# Substitutions in a minibinder against a Gcp-like protein

The target was a Gcp-like domain-containing protein from Desulfuromonadales.

Target sequence: MTLLAIDTASSAGSIALCRDEKLCGEILFNVHSTHSERLMVGVRQVLADTGTALESVDAFVVVHGPGSFTGLRVGMATAKGLAMATGRPLIGVSSLQTLAMNVAETEYPVCALLDARKKEVYAGLFRMRRMHPVPLASERVIAPADLVRQIKEPMLFVGEGAVVYRSLIEDHLGVQAHFAPWVLNSPRASLAALLALERLRLGETQTPLTLIPAYIRPSEAEITWALKHPGQGS

Starting minibinder: EEFELTEEEKKEIEVWMKQLLELVFEYPRKAGLDDESKEQLFRLLYEIFGELFDLDPDLQDFFFFFLLKLR

Every binding outcome here was computed from a predicted structure, and nothing was measured.

## Step 1: E12Y/L52Q

In the binder's first helix, Glu12 hydrogen-bonded to target Thr34 and Ser36, close to the like-charged Glu37. In its second, Leu52 lay against target Arg73. The pair was predicted to weaken binding and was dropped. No reliable complex emerged, and neither substitution could be blamed separately.

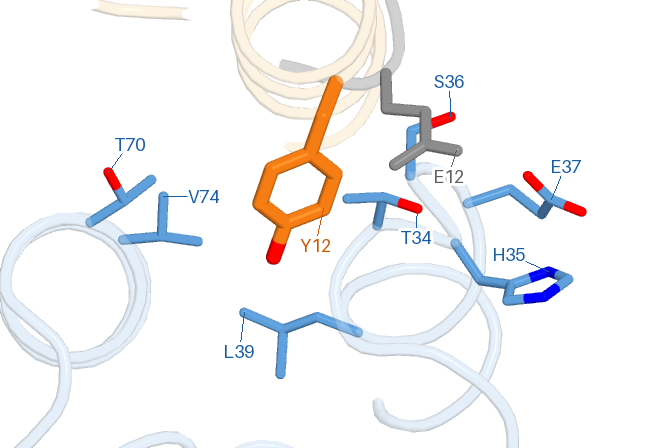
E12Y, with the old side chain in gray, the new one in orange, and target residues including Thr34, Ser36 and Glu37 in blue. Throughout, dashed lines are the polar contacts of just the one model drawn; the text counts only contacts that most of the models share.

## Step 2: E9Y/E51D

Binder Glu9, in helix 1, grazed target Thr34, while Glu51, in helix 2, formed a salt bridge with target Arg73. Predicted affinity hardly moved, so the starting design remained the parent. Tyr9 reached target Thr70 and the shorter Asp51 kept the bridge, but binder Ile48 lost target Lys80. Gains and losses may have cancelled.

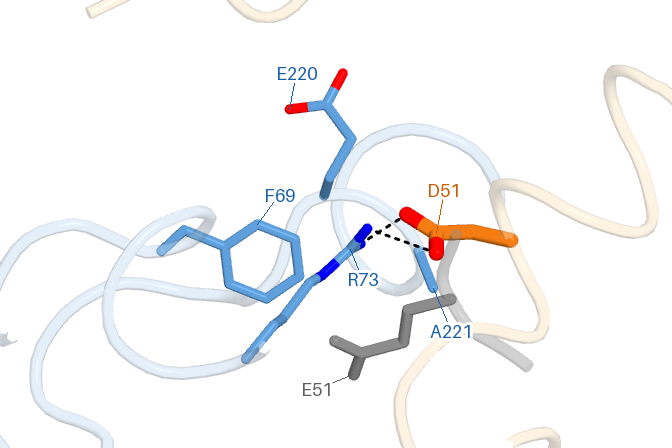
E51D near target Phe69 and Arg73, with the parent overlaid on the new pose.

## Step 3: E1V

Glu1, at the tip of the binder's N-terminal loop, had no lasting contact with the target. The variant came out level in the prediction and was not kept. Valine found no partner either, which probably explained why removing the charge mattered so little.

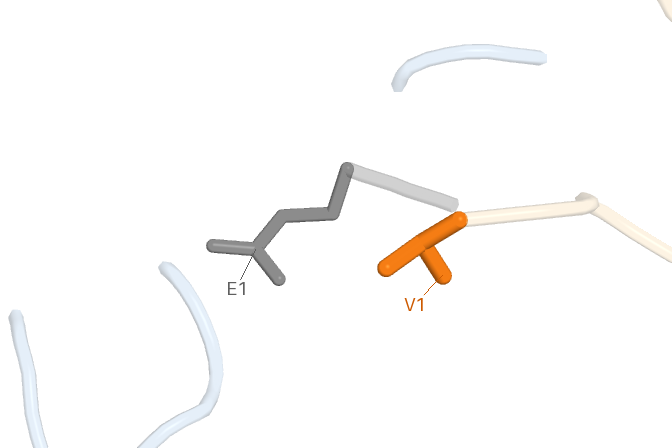
E1V, with the parent overlaid on the new pose and no target residue near enough to draw.

## Step 4: Q19K

Binder Gln19, in helix 1, rested on target Met40. With lysine there, predicted affinity fell, and the parent stood. The variant could not be placed with confidence. Repulsion between the new positive charge and nearby target Arg44 was one possible cause.

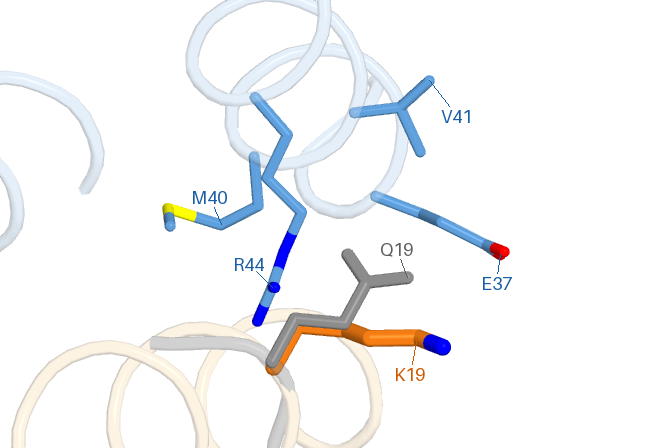
Q19K among target Glu37, Met40, Val41 and Arg44.

## Step 5: I13S/E51Q

Ile13, in binder helix 1, touched target Thr70, and binder Glu51 paired with target Arg73. This variant came out behind in the prediction and was discarded. Its binding mode was uncertain. Small, polar serine may have removed useful hydrophobic surface, though its effect was not isolated.

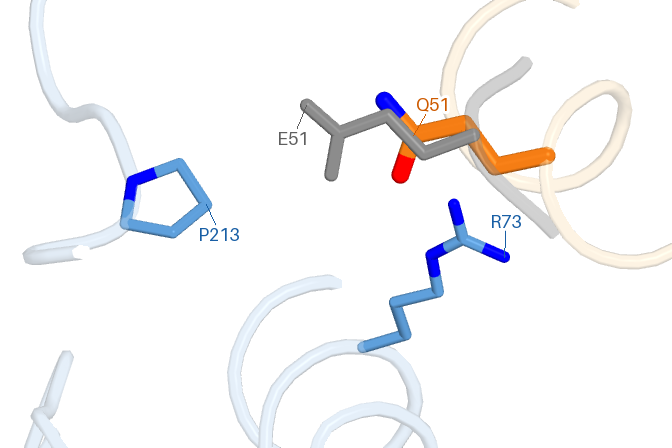
E51Q with target Arg73 and Pro213.

## Step 6: L52K

Binder Leu52 leaned on Arg73 in a target helix. Lysine was predicted to impair binding, so leucine stayed. No dependable pose was found, plausibly because a nonpolar neighbor of the arginine had become a like charge.

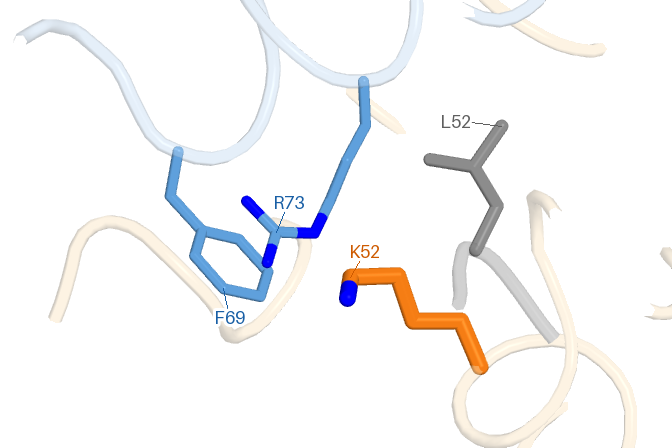
L52K laid onto the parent's pose, beside target Phe69 and Arg73.

## Step 7: V15I/L41A

Val15, in binder helix 1, had no consistent target partner, whereas Leu41, in helix 2, met target Met84. Predicted affinity rose, and the variant became the parent. The larger Ile15 reached target Glu37, while Ala41 only brushed Met84. Isoleucine's extra carbon may have added packing, or alanine may have eased crowding; the two were not tested apart.

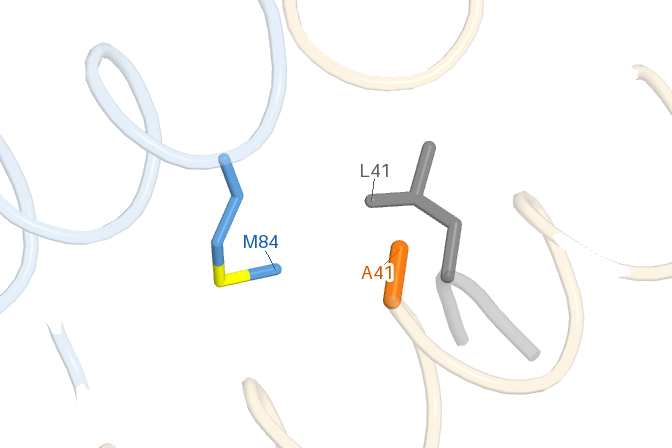
L41A next to target Met84.

## Step 8: L5F/V24A

Leu5, in the binder's opening loop, skimmed target Thr70, and Val24, in helix 1, covered target Gly81. Together the substitutions were predicted to weaken binding, and neither was retained. Phe5 settled against Thr70, but Ala24 left Gly81 and only grazed target Met84 and Ala85. Glycine leaves a hollow on a helix surface, which alanine was perhaps too small to fill.

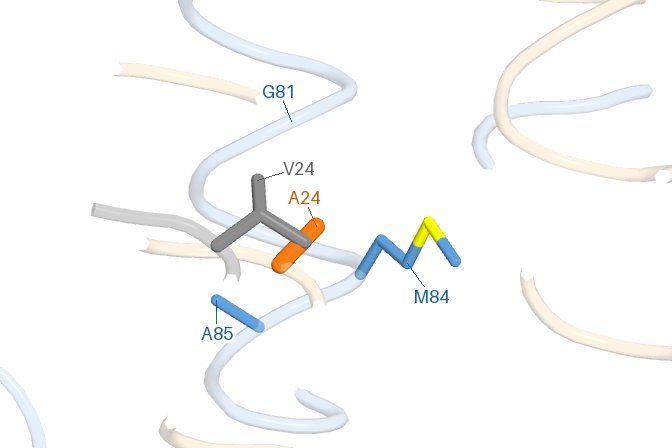
V24A opposite target Gly81, Met84 and Ala85.

## Step 9: L52E

Binder Leu52 still lay along target Arg73. Predicted affinity fell sharply with glutamate, leaving the parent unchanged. Although an acid might have been expected to attract the arginine, no convincing complex formed. With both charges faring poorly, the position seemed to depend on nonpolar packing.

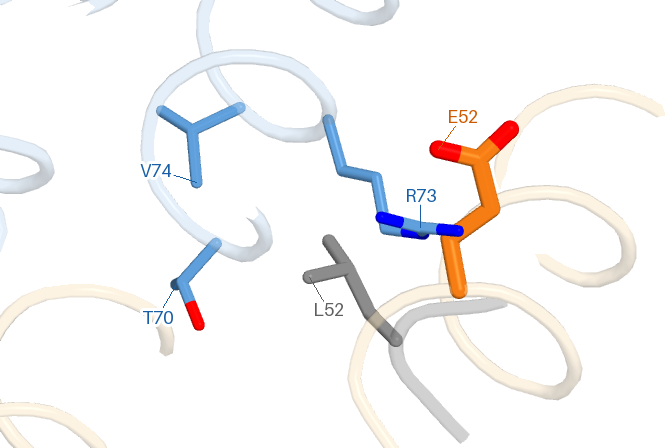
L52E laid onto the parent's pose, with target Thr70, Arg73 and Val74.

## Step 10: L45A/D54S

In binder helix 2, Leu45 pressed on target Met84, and Asp54 made glancing contact with target Gln232. The prediction put this pair behind the parent, and it was set aside. Ala45 scarcely reached Met84, Ser54 had no stable partner, and binder Ile15 lost target Glu37. Reduced hydrophobic cover over the methionine was a likely contributor.

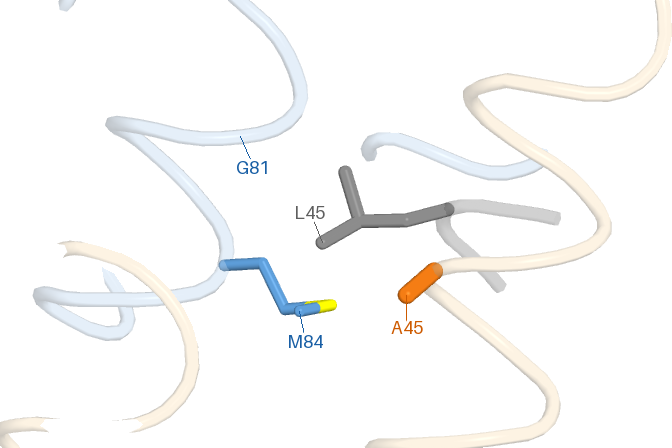
L45A near target Gly81 and Met84.

## Step 11: L45M/F49D

Binder Leu45 and Phe49, a turn apart on helix 2, contacted target Met84 and Ala77, respectively. Replacing both was predicted to impair binding severely, and the parent was retained. The variant had no trustworthy pose. Methionine is a mild replacement for leucine, so the likelier cause was burying a charged aspartate where an aromatic ring had been.

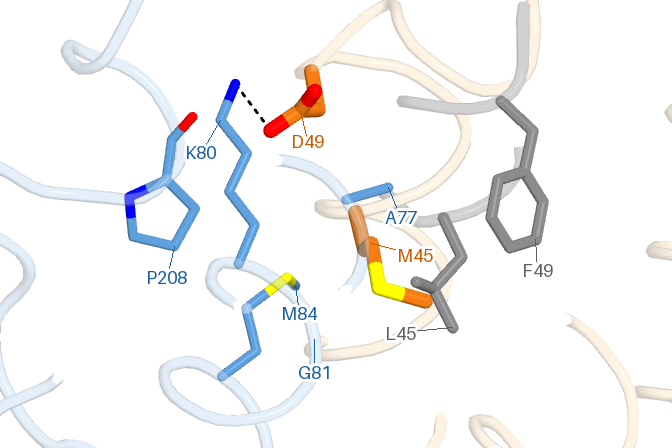
L45M/F49D with target Ala77, Lys80, Gly81 and Met84.

## Step 12: I13L/E39D

In the parent, Ile13 made a backbone hydrogen bond with target Ser36, and Glu39, in helix 2, had no regular target contact. The variant came out ahead in the prediction, and both substitutions were carried forward. Leu13 kept the hydrogen bond and also nestled against Ser36, while Asp39 stayed unengaged. Leucine's different branching may have fitted better, although a contribution from Asp39 could not be excluded.

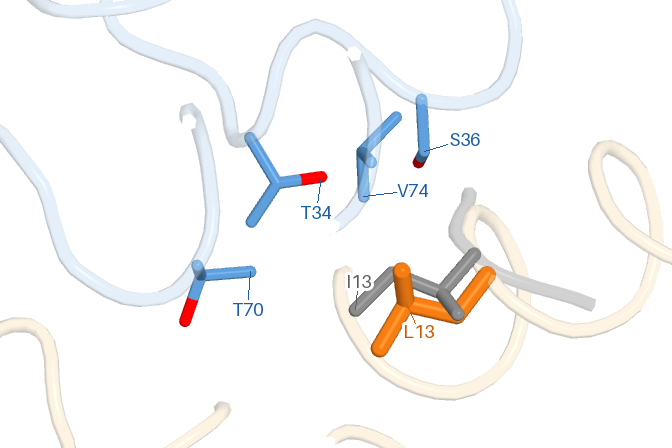
I13L among target Thr34, Ser36, Thr70 and Val74.

## Step 13: L44F/L52F

On binder helix 2, Leu44 touched target Met84 and Leu209, and Leu52 touched target Arg73 and Val74. Predicted affinity fell, so both leucines stayed. The rings preserved those contacts and Phe44 added target Pro208, but binder Phe3 lost target Ala221, Glu222 and Trp225. Extra bulk on the helix may have cost the loop its seat.

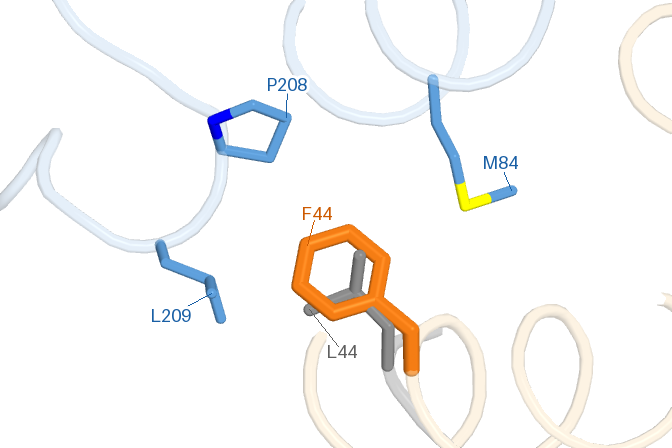
L44F beside target Met84, Pro208 and Leu209.

## Step 14: P28L

Pro28, late in binder helix 1, made no persistent contact with the target. Leucine was predicted to strengthen binding, giving a new parent. The contacts did not explain this: Leu28 was equally unengaged, and binder Trp16 lost target Met40. Proline lacks the amide hydrogen that helical hydrogen bonding uses, so replacing it may have steadied the helix.

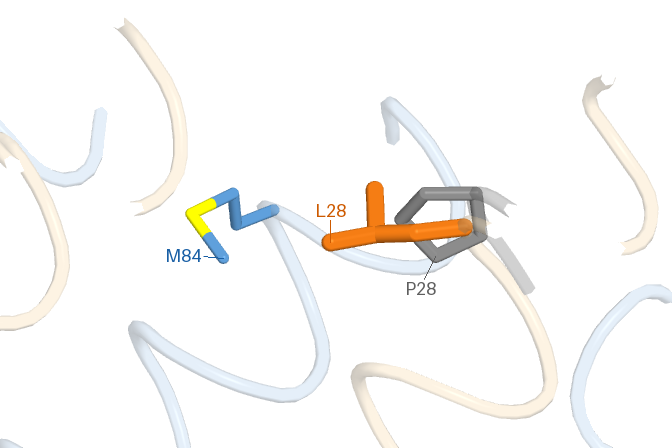
P28L with target Met84.

## Step 15: L44Q/E51V

Binder Leu44 sat against target Met84, Pro208 and Leu209, while binder Glu51 held its salt bridge to target Arg73. Predicted binding was essentially unchanged, and the pair was not adopted. Gln44 kept only Met84, and Val51 touched Arg73 without a charge pair. The bridge appeared dispensable, though new contacts, such as binder Leu20 with target Leu82, may have compensated.

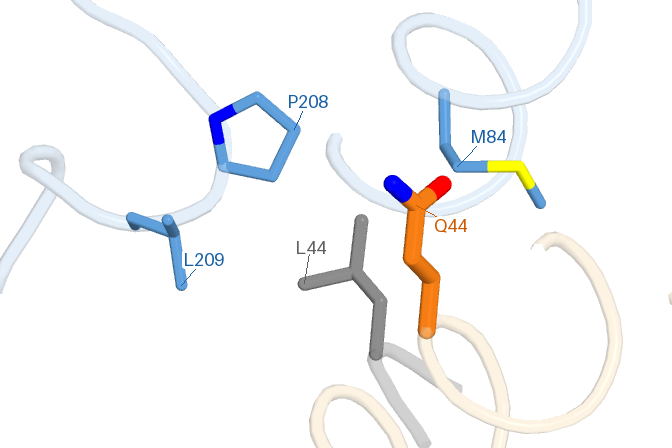
L44Q near target Met84, Pro208 and Leu209.

## Step 16: F3Y/E12S

The binder's loop residue Phe3 lay among target Phe69, Ala221, Glu222 and Trp225, and its Glu12 hydrogen-bonded to target Thr34 and Ser36. The prediction showed no clear difference, and the parent stayed. Tyr3 retained Phe69 and Trp225, adding a backbone hydrogen bond to the latter, while Ser12 bonded to target Glu37 instead. Relief of charge repulsion may have offset the lost contacts.

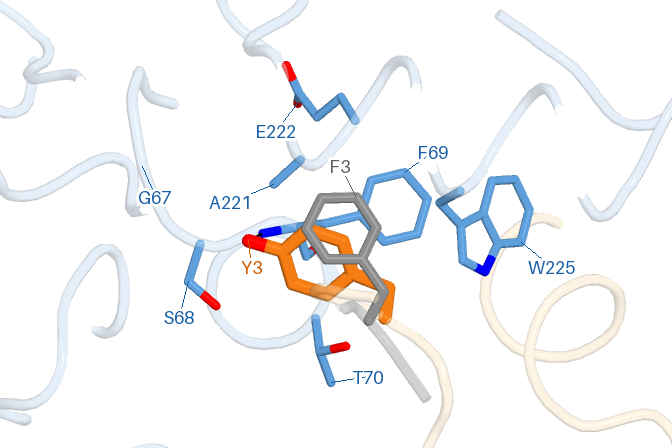
F3Y with target Phe69, Ala221, Glu222 and Trp225.

## Step 17: F25Y/L52E

Phe25, in binder helix 1, had no settled target contact, and binder Leu52 covered target Arg73 and Val74. This variant came out far behind in the prediction and was dropped. Tyr25 remained unengaged. The pose shifted, with Glu52 forming a salt bridge to target Lys80, while binder Glu12, Ile15 and Leu20 lost contacts. As in step 9, glutamate was the probable cause, and the new charge pair did not rescue it.

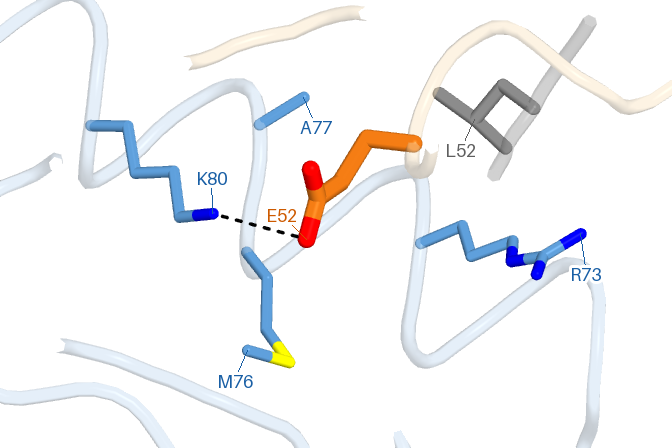
L52E near target Arg73, Ala77 and Lys80, with the parent overlaid on the new pose.

## Step 18: E2K/F3I

In the binder's loop, Glu2 made a backbone hydrogen bond with target Arg117, and Phe3 spanned target Phe69, Ala221, Glu222 and Trp225. Predicted affinity held about steady, and the parent was kept. Lys2 only skimmed Arg117, and Ile3 retained all of phenylalanine's partners except Ala221, suggesting that an aliphatic side chain could serve there.

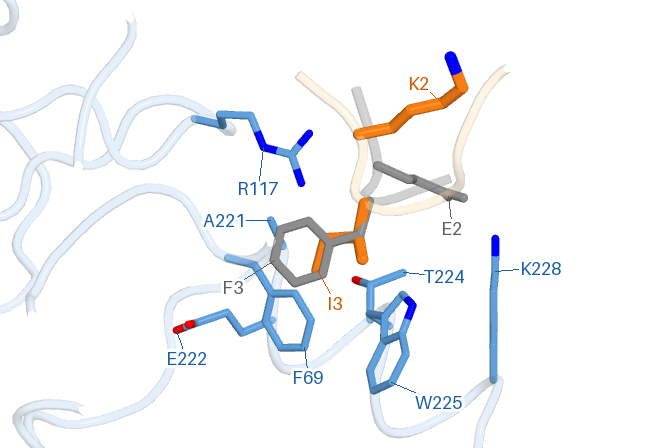
E2K/F3I with target Phe69, Arg117, Glu222 and Trp225.

## The final design

The best design came from step 14 and carried I13L/V15I/P28L/E39D/L41A. It came out far ahead of the starting minibinder in the prediction, with a confidently modelled interface.

Final sequence: EEFELTEEEKKELEIWMKQLLELVFEYLRKAGLDDESKDQAFRLLYEIFGELFDLDPDLQDFFFFFLLKLR

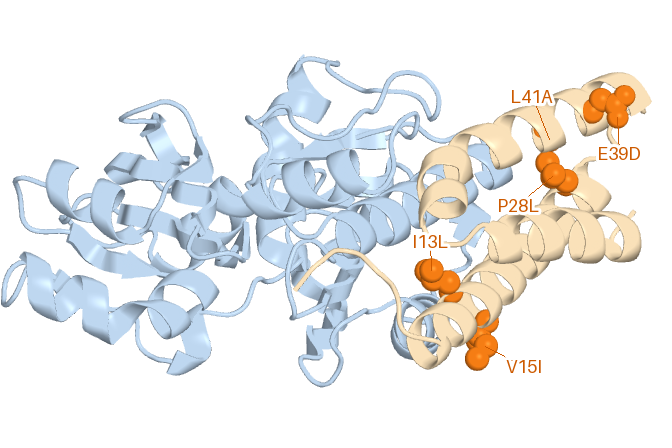
The final complex, with the target in pale blue, the binder in pale orange, and side chains that differ from the start as orange spheres.

## What this target wants from a binder

The predictions favored two helices presenting a hydrophobic face to the target helix spanning Phe69 to Ala85. On binder helix 1, Trp16 covered target Val74 and Ala77 and hydrogen-bonded to Thr78, Leu20 and Leu23 met target Met40, and Tyr27 bonded to target Glu55; none of these was varied. On binder helix 2, Leu45 covered target Met84, Ile48 and Phe49 met target Ala77, and Leu52 lay on target Arg73 and Val74.

The clearest predicted preferences in the binder were leucine over either charge at 52, glutamine over lysine at 19, and leucine over proline at 28. Paired substitutions pointed less firmly to nonpolar bulk at 13, 15, 24, 45 and 49, and showed tolerance for alanine at 41, other large hydrophobic residues at 3, and loss of the salt bridge at 51. The predictions argued against shrinking the central packing residues, enlarging 44 and 52 together, and above all placing an acid in the hydrophobic face, even beside a target arginine or lysine.